# Mutating a nanobody against a DUF302 domain-containing protein

The starting design is a nanobody that sits against a mostly helical surface of a DUF302 domain-containing protein from Rhodocyclales. Nothing here is measured: structures and binding effects alike are computational predictions.

Target: MEHRIESSQAQAEICFQFEAFAQRLGFTVLAVHDLGESMLRRGRAFDEAGVVYSLVSWPVVDVLLEHDPALVSCLPWRFAVYTRAGVSWLSFQPLQVPADTPPRLQGLLATVEEKLLQLADGLR

Starting nanobody: QVQLAETGGGLVQPGGARTLSCAASESLDGIEFMGWYRQAPGKPRELVAEIESDGSIYYGDSLKGRFTISRDNAANTVNLQMNNLAPEDTALYYCNAFADRDDQFYLYWGQGTQVTVSS

The predicted pose of the binder on its target:
């Protein structure tokens, strides 16, 4: 289930803080995709900001891939920081894994989802 | 830095039993789970057993009910009782621990203890 959280901070301020907040919660930022800027470079009129962060927690990735290397196709986590009508938003969804993934790993992923909620809350 | 120390390995006869123990070098505050893995030569490492902080237990598919994991919180140890051992159980057995503390995730591995089942 996707989570969408409104933030009172300007989107640029959220982005300046993002990596530090993510690191405090055990996440590593692997990539930053500025899709809003990309839209403008493509010549499209686009009045909103839209940034997507690719995140991992390496100890969690280690556990998942130890169980099944094919789970690499479900990684990384994605966290969006964007605007809509001038309002800043934070959104992410839990990692999508096969339905037959062991309950112990599903429980671990629920803990990661809680940390992503904490990340969003810290950036509101 | 937490270190995990496995003991109890060695040579055992087919049909025999053995208990492996894993002791942590310091308190494992925030432990979510501890477990045992094994790796036979030329094979990938596989889950043997895992015990969570709430007492939930998971066993690897290949164990056929011969292994039992338990946790002694007072001694800060995790034990693996192995019964009716066969040559296919010959492997390097690793303990691990996964922790969520100080808002960080940690995965710790021991150095492994060899169990050899020989005729």
């Amino acid at each position: 289930m996707e989570h969408r959280i409104e933030s009172s901070q300007a989107q640029a301020e959220i982005c300046f803080q993002f990596e530090a907040f993510a690191q405090r919660l055990g996440f590593t930022v692997l990539a930053v995709h500025d899709l809003g800027e990309s839209m403008l470079r493509r010549g499209r009129a686009f009045d909103e900001a839209g940034v997507v962060y690719s995140l991992v927690s390496w100890p969690v990735v280690d556990v998942l891939l130890e169980h099944d290397p094919a789970l690499v196709s479900c990684l990384p986590w994605r966290f969006a920081v964007y605007t809509r009508a001038g309002v800043s938003w934070l959104s992410f969804q839990p990692l999508q894994v096969p339905a037959d993934t062991p309950p112990r790993l599903q429980g671990l992923l629920a803990t990661v989802e809680e940390k992503l909620l904490q990340l969003a809350d810290g950036l509101r | 830095q937490v270190q995990l120390a496995e003991t109890g390995g060695g040579l055992v006869q087919p049909g025999g039993a053995r208990t492996l123990s894993c002791a942590a070098s310091e308190s494992l505050d925030g432990i979510e789970f501890m477990g045992w893995y094994r790796q036979a030569p030329g094979k990938p490492r596989e889950l043997v057993a895992e015990i969570e902080s709430d007492g939930s237990i998971y066993y690897g598919d290949s164990l056929k009910g011969r292994f039992t994991i338990s946790r002694d919180n007072a001694a800060n140890t995790v034990n693996l009782q192995m019964n009716n051992l066969a040559p296919e159980d010959t492997a390097l057995y690793y303990c691990n621990a996964f922790a969520d503390r100080d808002d960080q995730f940690y995965l710790y591995w021991g150095q492994g203890t060899q169990v050899t089942v020989s005729s």

Numbering is sequential along each chain and follows no antibody scheme. The binder's CDR3 lays Phe98, Phe105 and Leu107 on a nonpolar target patch that includes Pro59, Val60, Val63 and Leu108. Binder Arg45, Glu50 and Asp100 form salt bridges with target Glu66, Arg104 and Lys115, respectively. Each round mutates the template, the best binder so far.

1. Applied to this binder, F105L is predicted to benefit binding. Phe105 contacts target Pro59, Val60, Thr111, Val112 and Lys115, whereas leucine keeps only Lys115. Binder Glu50 also loses its packing against target Arg104. Fewer contacts do not explain a gain, though the smaller side chain may fit more easily. F105L enters the template.

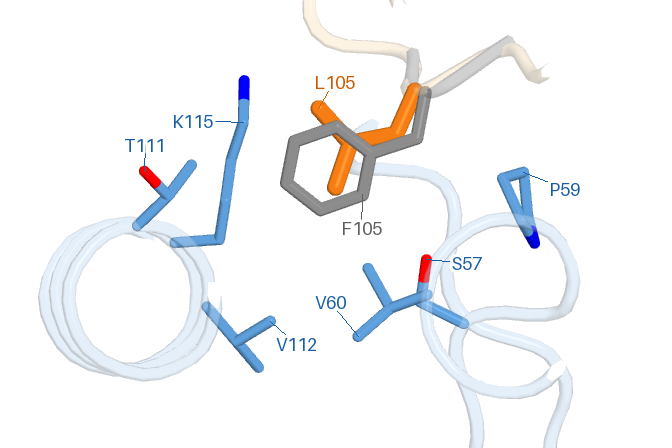
F105L is shown near target Pro59, Val60, Thr111 and Lys115, with the old side chain gray, the new one orange and target residues blue. In every panel, a dashed line is a polar contact in that particular model; the text goes by what most predictions agree on, which may be fewer bonds.

2. With Y58M+F98H+L107F, the binder is expected to be far looser than the template. Beforehand, Tyr58 in CDR2 rests against target Arg104, while binder Phe98 and Leu107 cover the nonpolar patch. The variant cannot be placed reliably on the target. Polar histidine may suit that patch poorly, but no single mutation can be blamed.

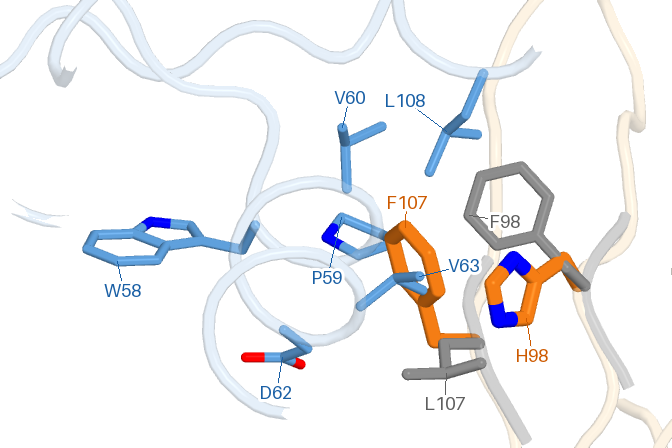
F98H+L107F, overlaid on the earlier design's pose, appears near target Pro59, Val60, Val63 and Leu108.

3. The prediction for L107V is a probable large loss in affinity. Leu107 touches target Pro59, Asp62 and Val63, and with valine no dependable binding arrangement emerges. Both side chains are nonpolar, so leucine's longer reach probably matters.

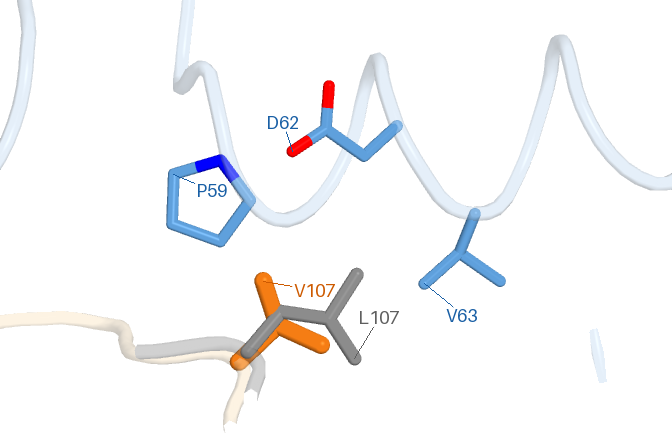
L107V is shown beside target Pro59, Asp62 and Val63.

4. Applied to the template, F98M is predicted to benefit binding greatly. Methionine keeps the ring's contacts with target Pro59, Val60 and Leu108 but gives up Val63. Binder Glu32 gains packing against target Thr111, binder Gln104 replaces Asp103 against target Leu25, and binder Leu105 leaves target Lys115. A flexible nonpolar chain may let the loops settle better than a rigid ring does. F98M is carried forward.

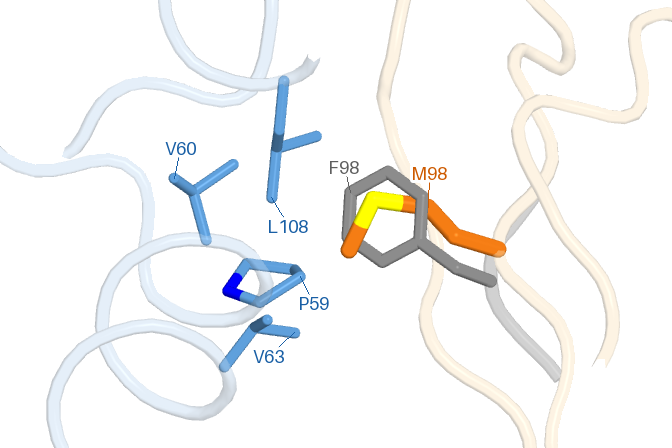
F98M is shown among target Pro59, Val60, Val63 and Leu108.

5. With D100S, the modelled binder is looser than the template. Asp100 in CDR3 forms a salt bridge with target Lys115, which the neutral serine hardly reaches. Losing the charge pair is the likely cost, and Asp100 stays.

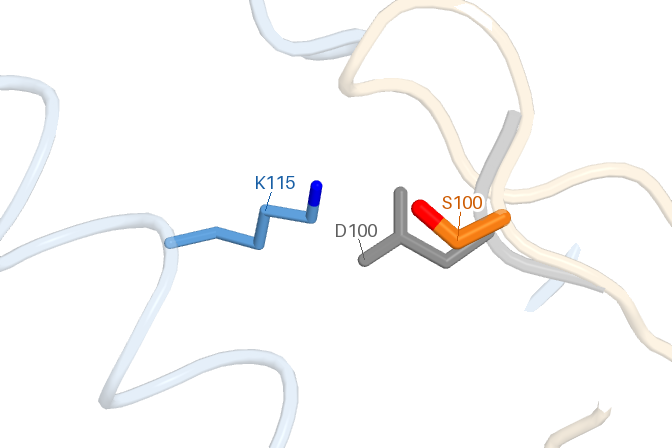
D100S is shown beside target Lys115.

6. For E50D, the computation points to a loss in affinity. Glu50 in CDR2 forms a salt bridge with target Arg104. Aspartate has the same charge but is one methylene shorter and only grazes the arginine, which suggests that length matters. Packing also lapses between binder Tyr37 and target Glu66, and between binder Met98 and target Val60.

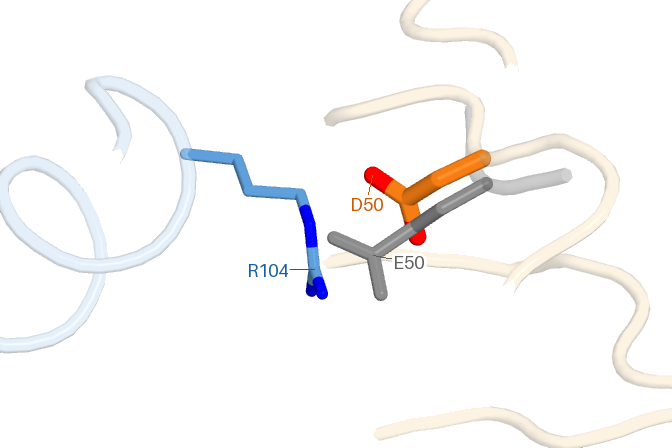
E50D is shown beside target Arg104.

7. In the same template, E50N is predicted to be detrimental to binding. Asparagine lies against target Arg104, as binder Glu52 now does, but a neutral amide cannot preserve the salt bridge. Together with round 6, this implies that position 50 needs both charge and reach.

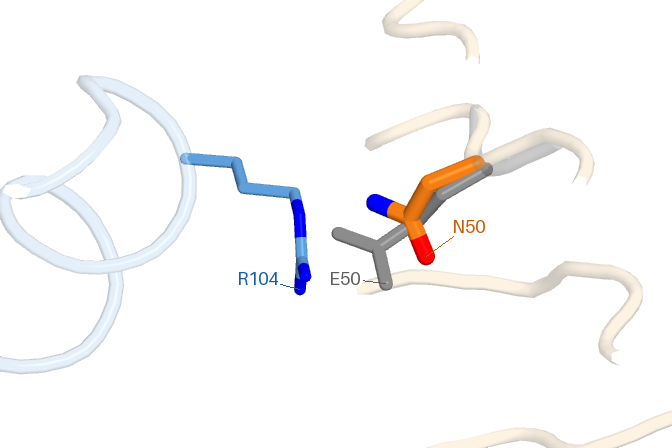
E50N is shown beside target Arg104.

8. The mutation evaluated is L105M, and the resulting binder is computed to be far looser. In this template, Leu105 touches target Thr111. Methionine keeps that contact and adds target Val60, so lost packing does not explain the drop. Leucine's compact, branched shape may fit better.

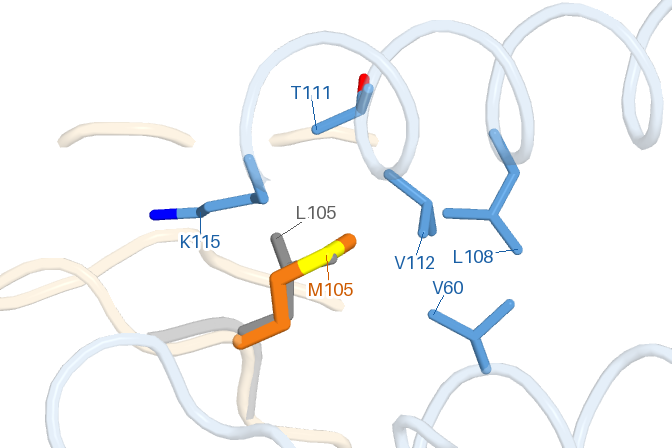
L105M is shown near target Val60, Thr111 and Lys115.

9. The prediction for E32I+D103S+Q104R is a probable gain in affinity. In CDR1, Glu32 packs and hydrogen-bonds with target Thr111, while isoleucine finds no lasting partner. Binder position 103 keeps its backbone hydrogen bond to target Lys115. Binder Gln104 bonds to the backbone of target Gln23 and Arg24 and lies along Arg24, Leu25 and Gly26; arginine retains only the Gln23 bond and Gly26 contact. Binder Leu105 regains target Lys115. These contacts do not identify the source of the gain, and all three mutations enter the template.

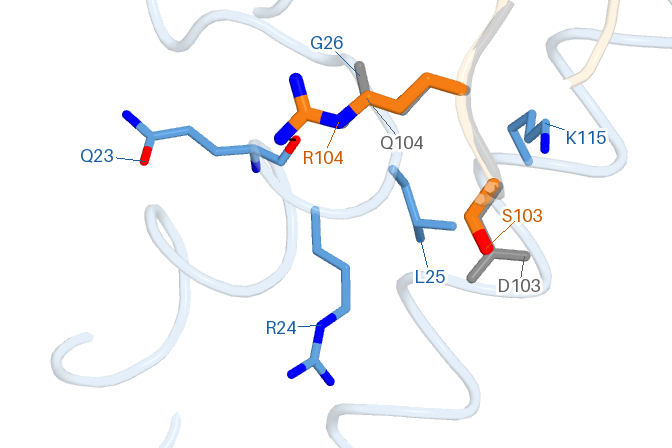
D103S+Q104R is shown with target Gln23, Arg24, Leu25, Gly26 and Lys115.

10. Applied together, Y58K+R104I+L105N is predicted to be highly detrimental to binding. In the template, binder Tyr58 meets target Arg104, the binder's own Arg104 meets target Gln23 and Gly26, and binder Leu105 meets target Thr111 and Lys115. The variant has no trustworthy placement. Lysine may repel the target's arginine, and asparagine may spoil nonpolar packing, but the effects cannot be separated.

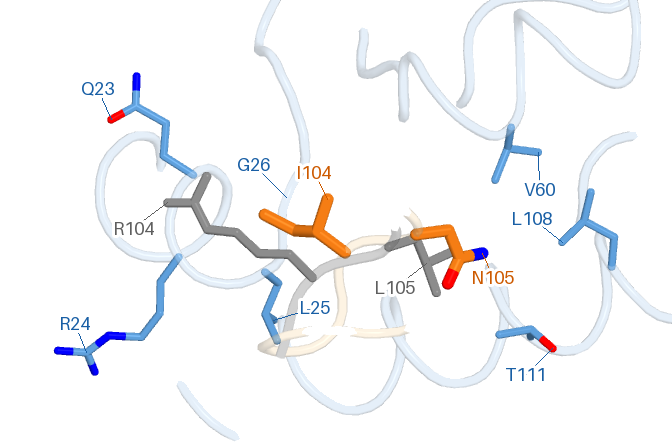
R104I+L105N, overlaid on the earlier design's pose, appears near target Gln23, Gly26 and Thr111.

11. With F33Q, the binder is expected to be looser than the template. Phe33 in CDR1 only brushes target Val63, whereas glutamine hydrogen-bonds to the backbone of target Arg104. Binder Tyr37 and Glu50 gain contacts with that arginine, and binder Tyr58 with target Pro103. These additions leave the loss unexplained, although sheltering an amide from water can be costly.

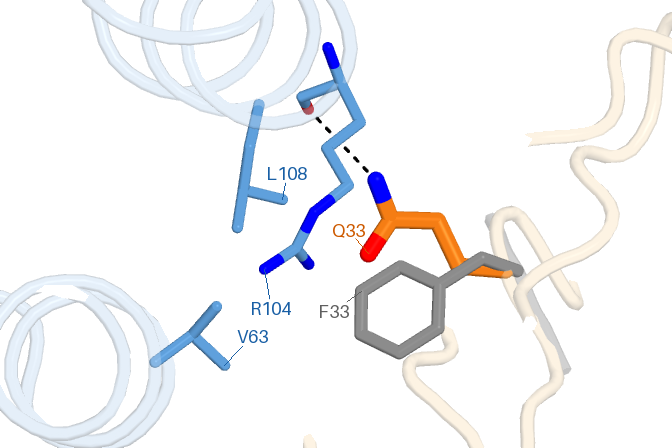
F33Q is shown near target Val63, Arg104 and Leu108.

12. For L105I, the computation suggests a loss in affinity. Isoleucine keeps leucine's contact with target Lys115 but trades Thr111 for Val60. Because the two side chains are isomers, the position of the branch probably makes the difference.

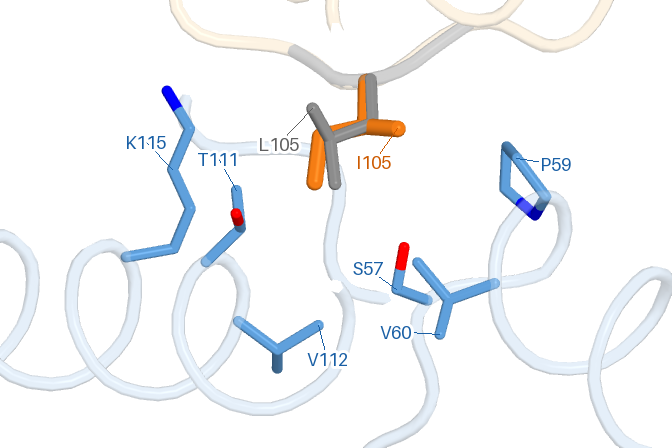
L105I is shown near target Val60, Thr111 and Lys115.

13. Applied to the template, E50Y+S103Q+L105Y is predicted to harm binding severely. Tyr50 replaces the salt bridge to target Arg104 with packing, and Gln103 adds contact with target Leu25. Tyr105 spreads across the target's nonpolar patch and hydrogen-bonds to Thr111 and the Val112 backbone, while binder Leu107 loses target Pro59. The missing charge or crowding by the new ring at 105 may outweigh the added contacts, but neither is tested alone.

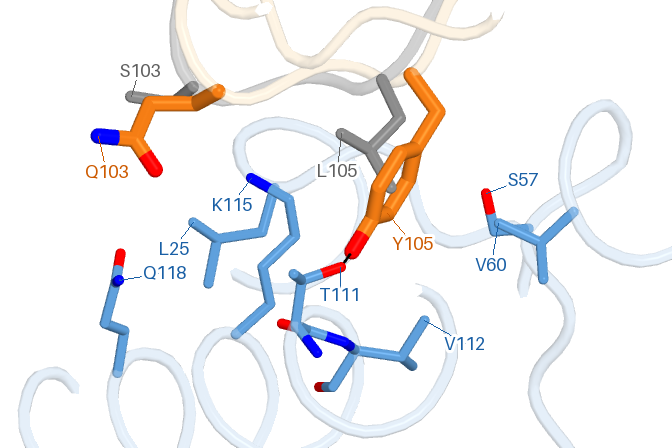
S103Q+L105Y is shown near target Leu25, Val60, Thr111, Val112 and Lys115.

14. With S103T, the modelled binder is about as tight as the template. Threonine keeps the backbone hydrogen bond to target Lys115 and adds a bond to the backbone of target Arg24. A position that works through its main chain may be indifferent to so small a change. Ser103 stays.

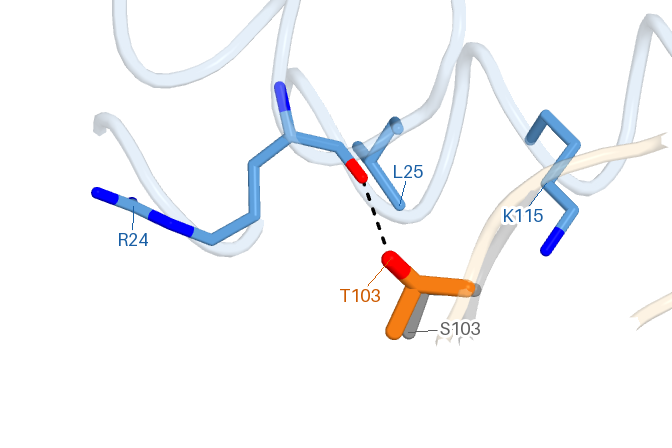
S103T is shown with target Arg24, Leu25 and Lys115.

15. The prediction for F33Y+E50P+L107Y is a probable large loss in affinity. In the template, Phe33 skims target Val63, Glu50 pairs with target Arg104, and Leu107 rests on target Pro59 and Val63. How the variant sits is uncertain. Proline removes the charge and may distort the backbone, and tyrosine may be too bulky at 107, but the cause is unresolved.

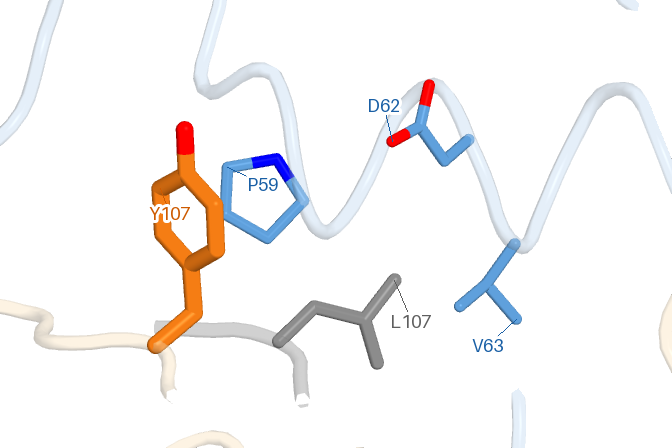
L107Y is shown beside target Pro59, Asp62 and Val63.

The best design is the template from round 9, which carries E32I+F98M+D103S+Q104R+F105L. It is predicted to bind far better than the starting nanobody, and its interface is modelled with confidence.

Final nanobody: QVQLAETGGGLVQPGGARTLSCAASESLDGIIFMGWYRQAPGKPRELVAEIESDGSIYYGDSLKGRFTISRDNAANTVNLQMNNLAPEDTALYYCNAMADRDSRLYLYWGQGTQVTVSS

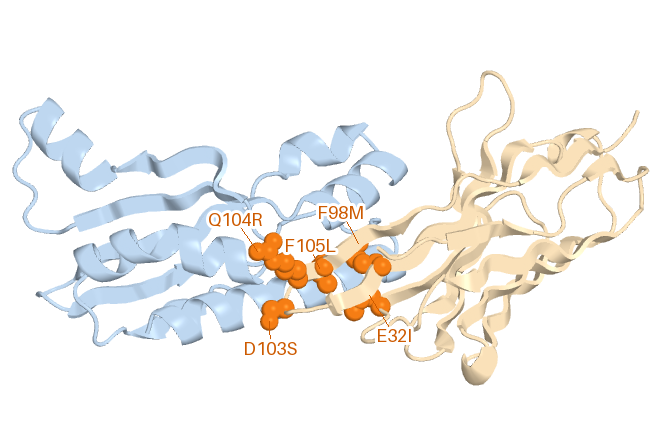
The final complex shows the target in pale blue and the binder in pale orange, with side chains that differ from the start as orange spheres.

Against this target, the predictions favor a well-fitted aliphatic core in CDR3: methionine at 98 against target Pro59 and Leu108, leucine at 105 against target Thr111 and Lys115, and leucine at 107 against target Pro59 and Val63. They also favor acidic partners for the target's positive charges, with binder Glu50 reaching target Arg104 and binder Asp100 reaching target Lys115. Serine or threonine serves at binder position 103. Binder Tyr37 and Arg45 against target Glu66, Leu47 and Tyr58 against target Arg104, and the binder's Arg104 against target Gln23 and Gly26 complete the interface, though none is tested alone.

The predictions disfavor shortening or neutralizing the binder's Glu50, neutralizing Asp100, shortening Leu107, putting glutamine at 33, and replacing Leu105 even with isoleucine or methionine. Shape, reach and charge appear to matter more here than added contacts.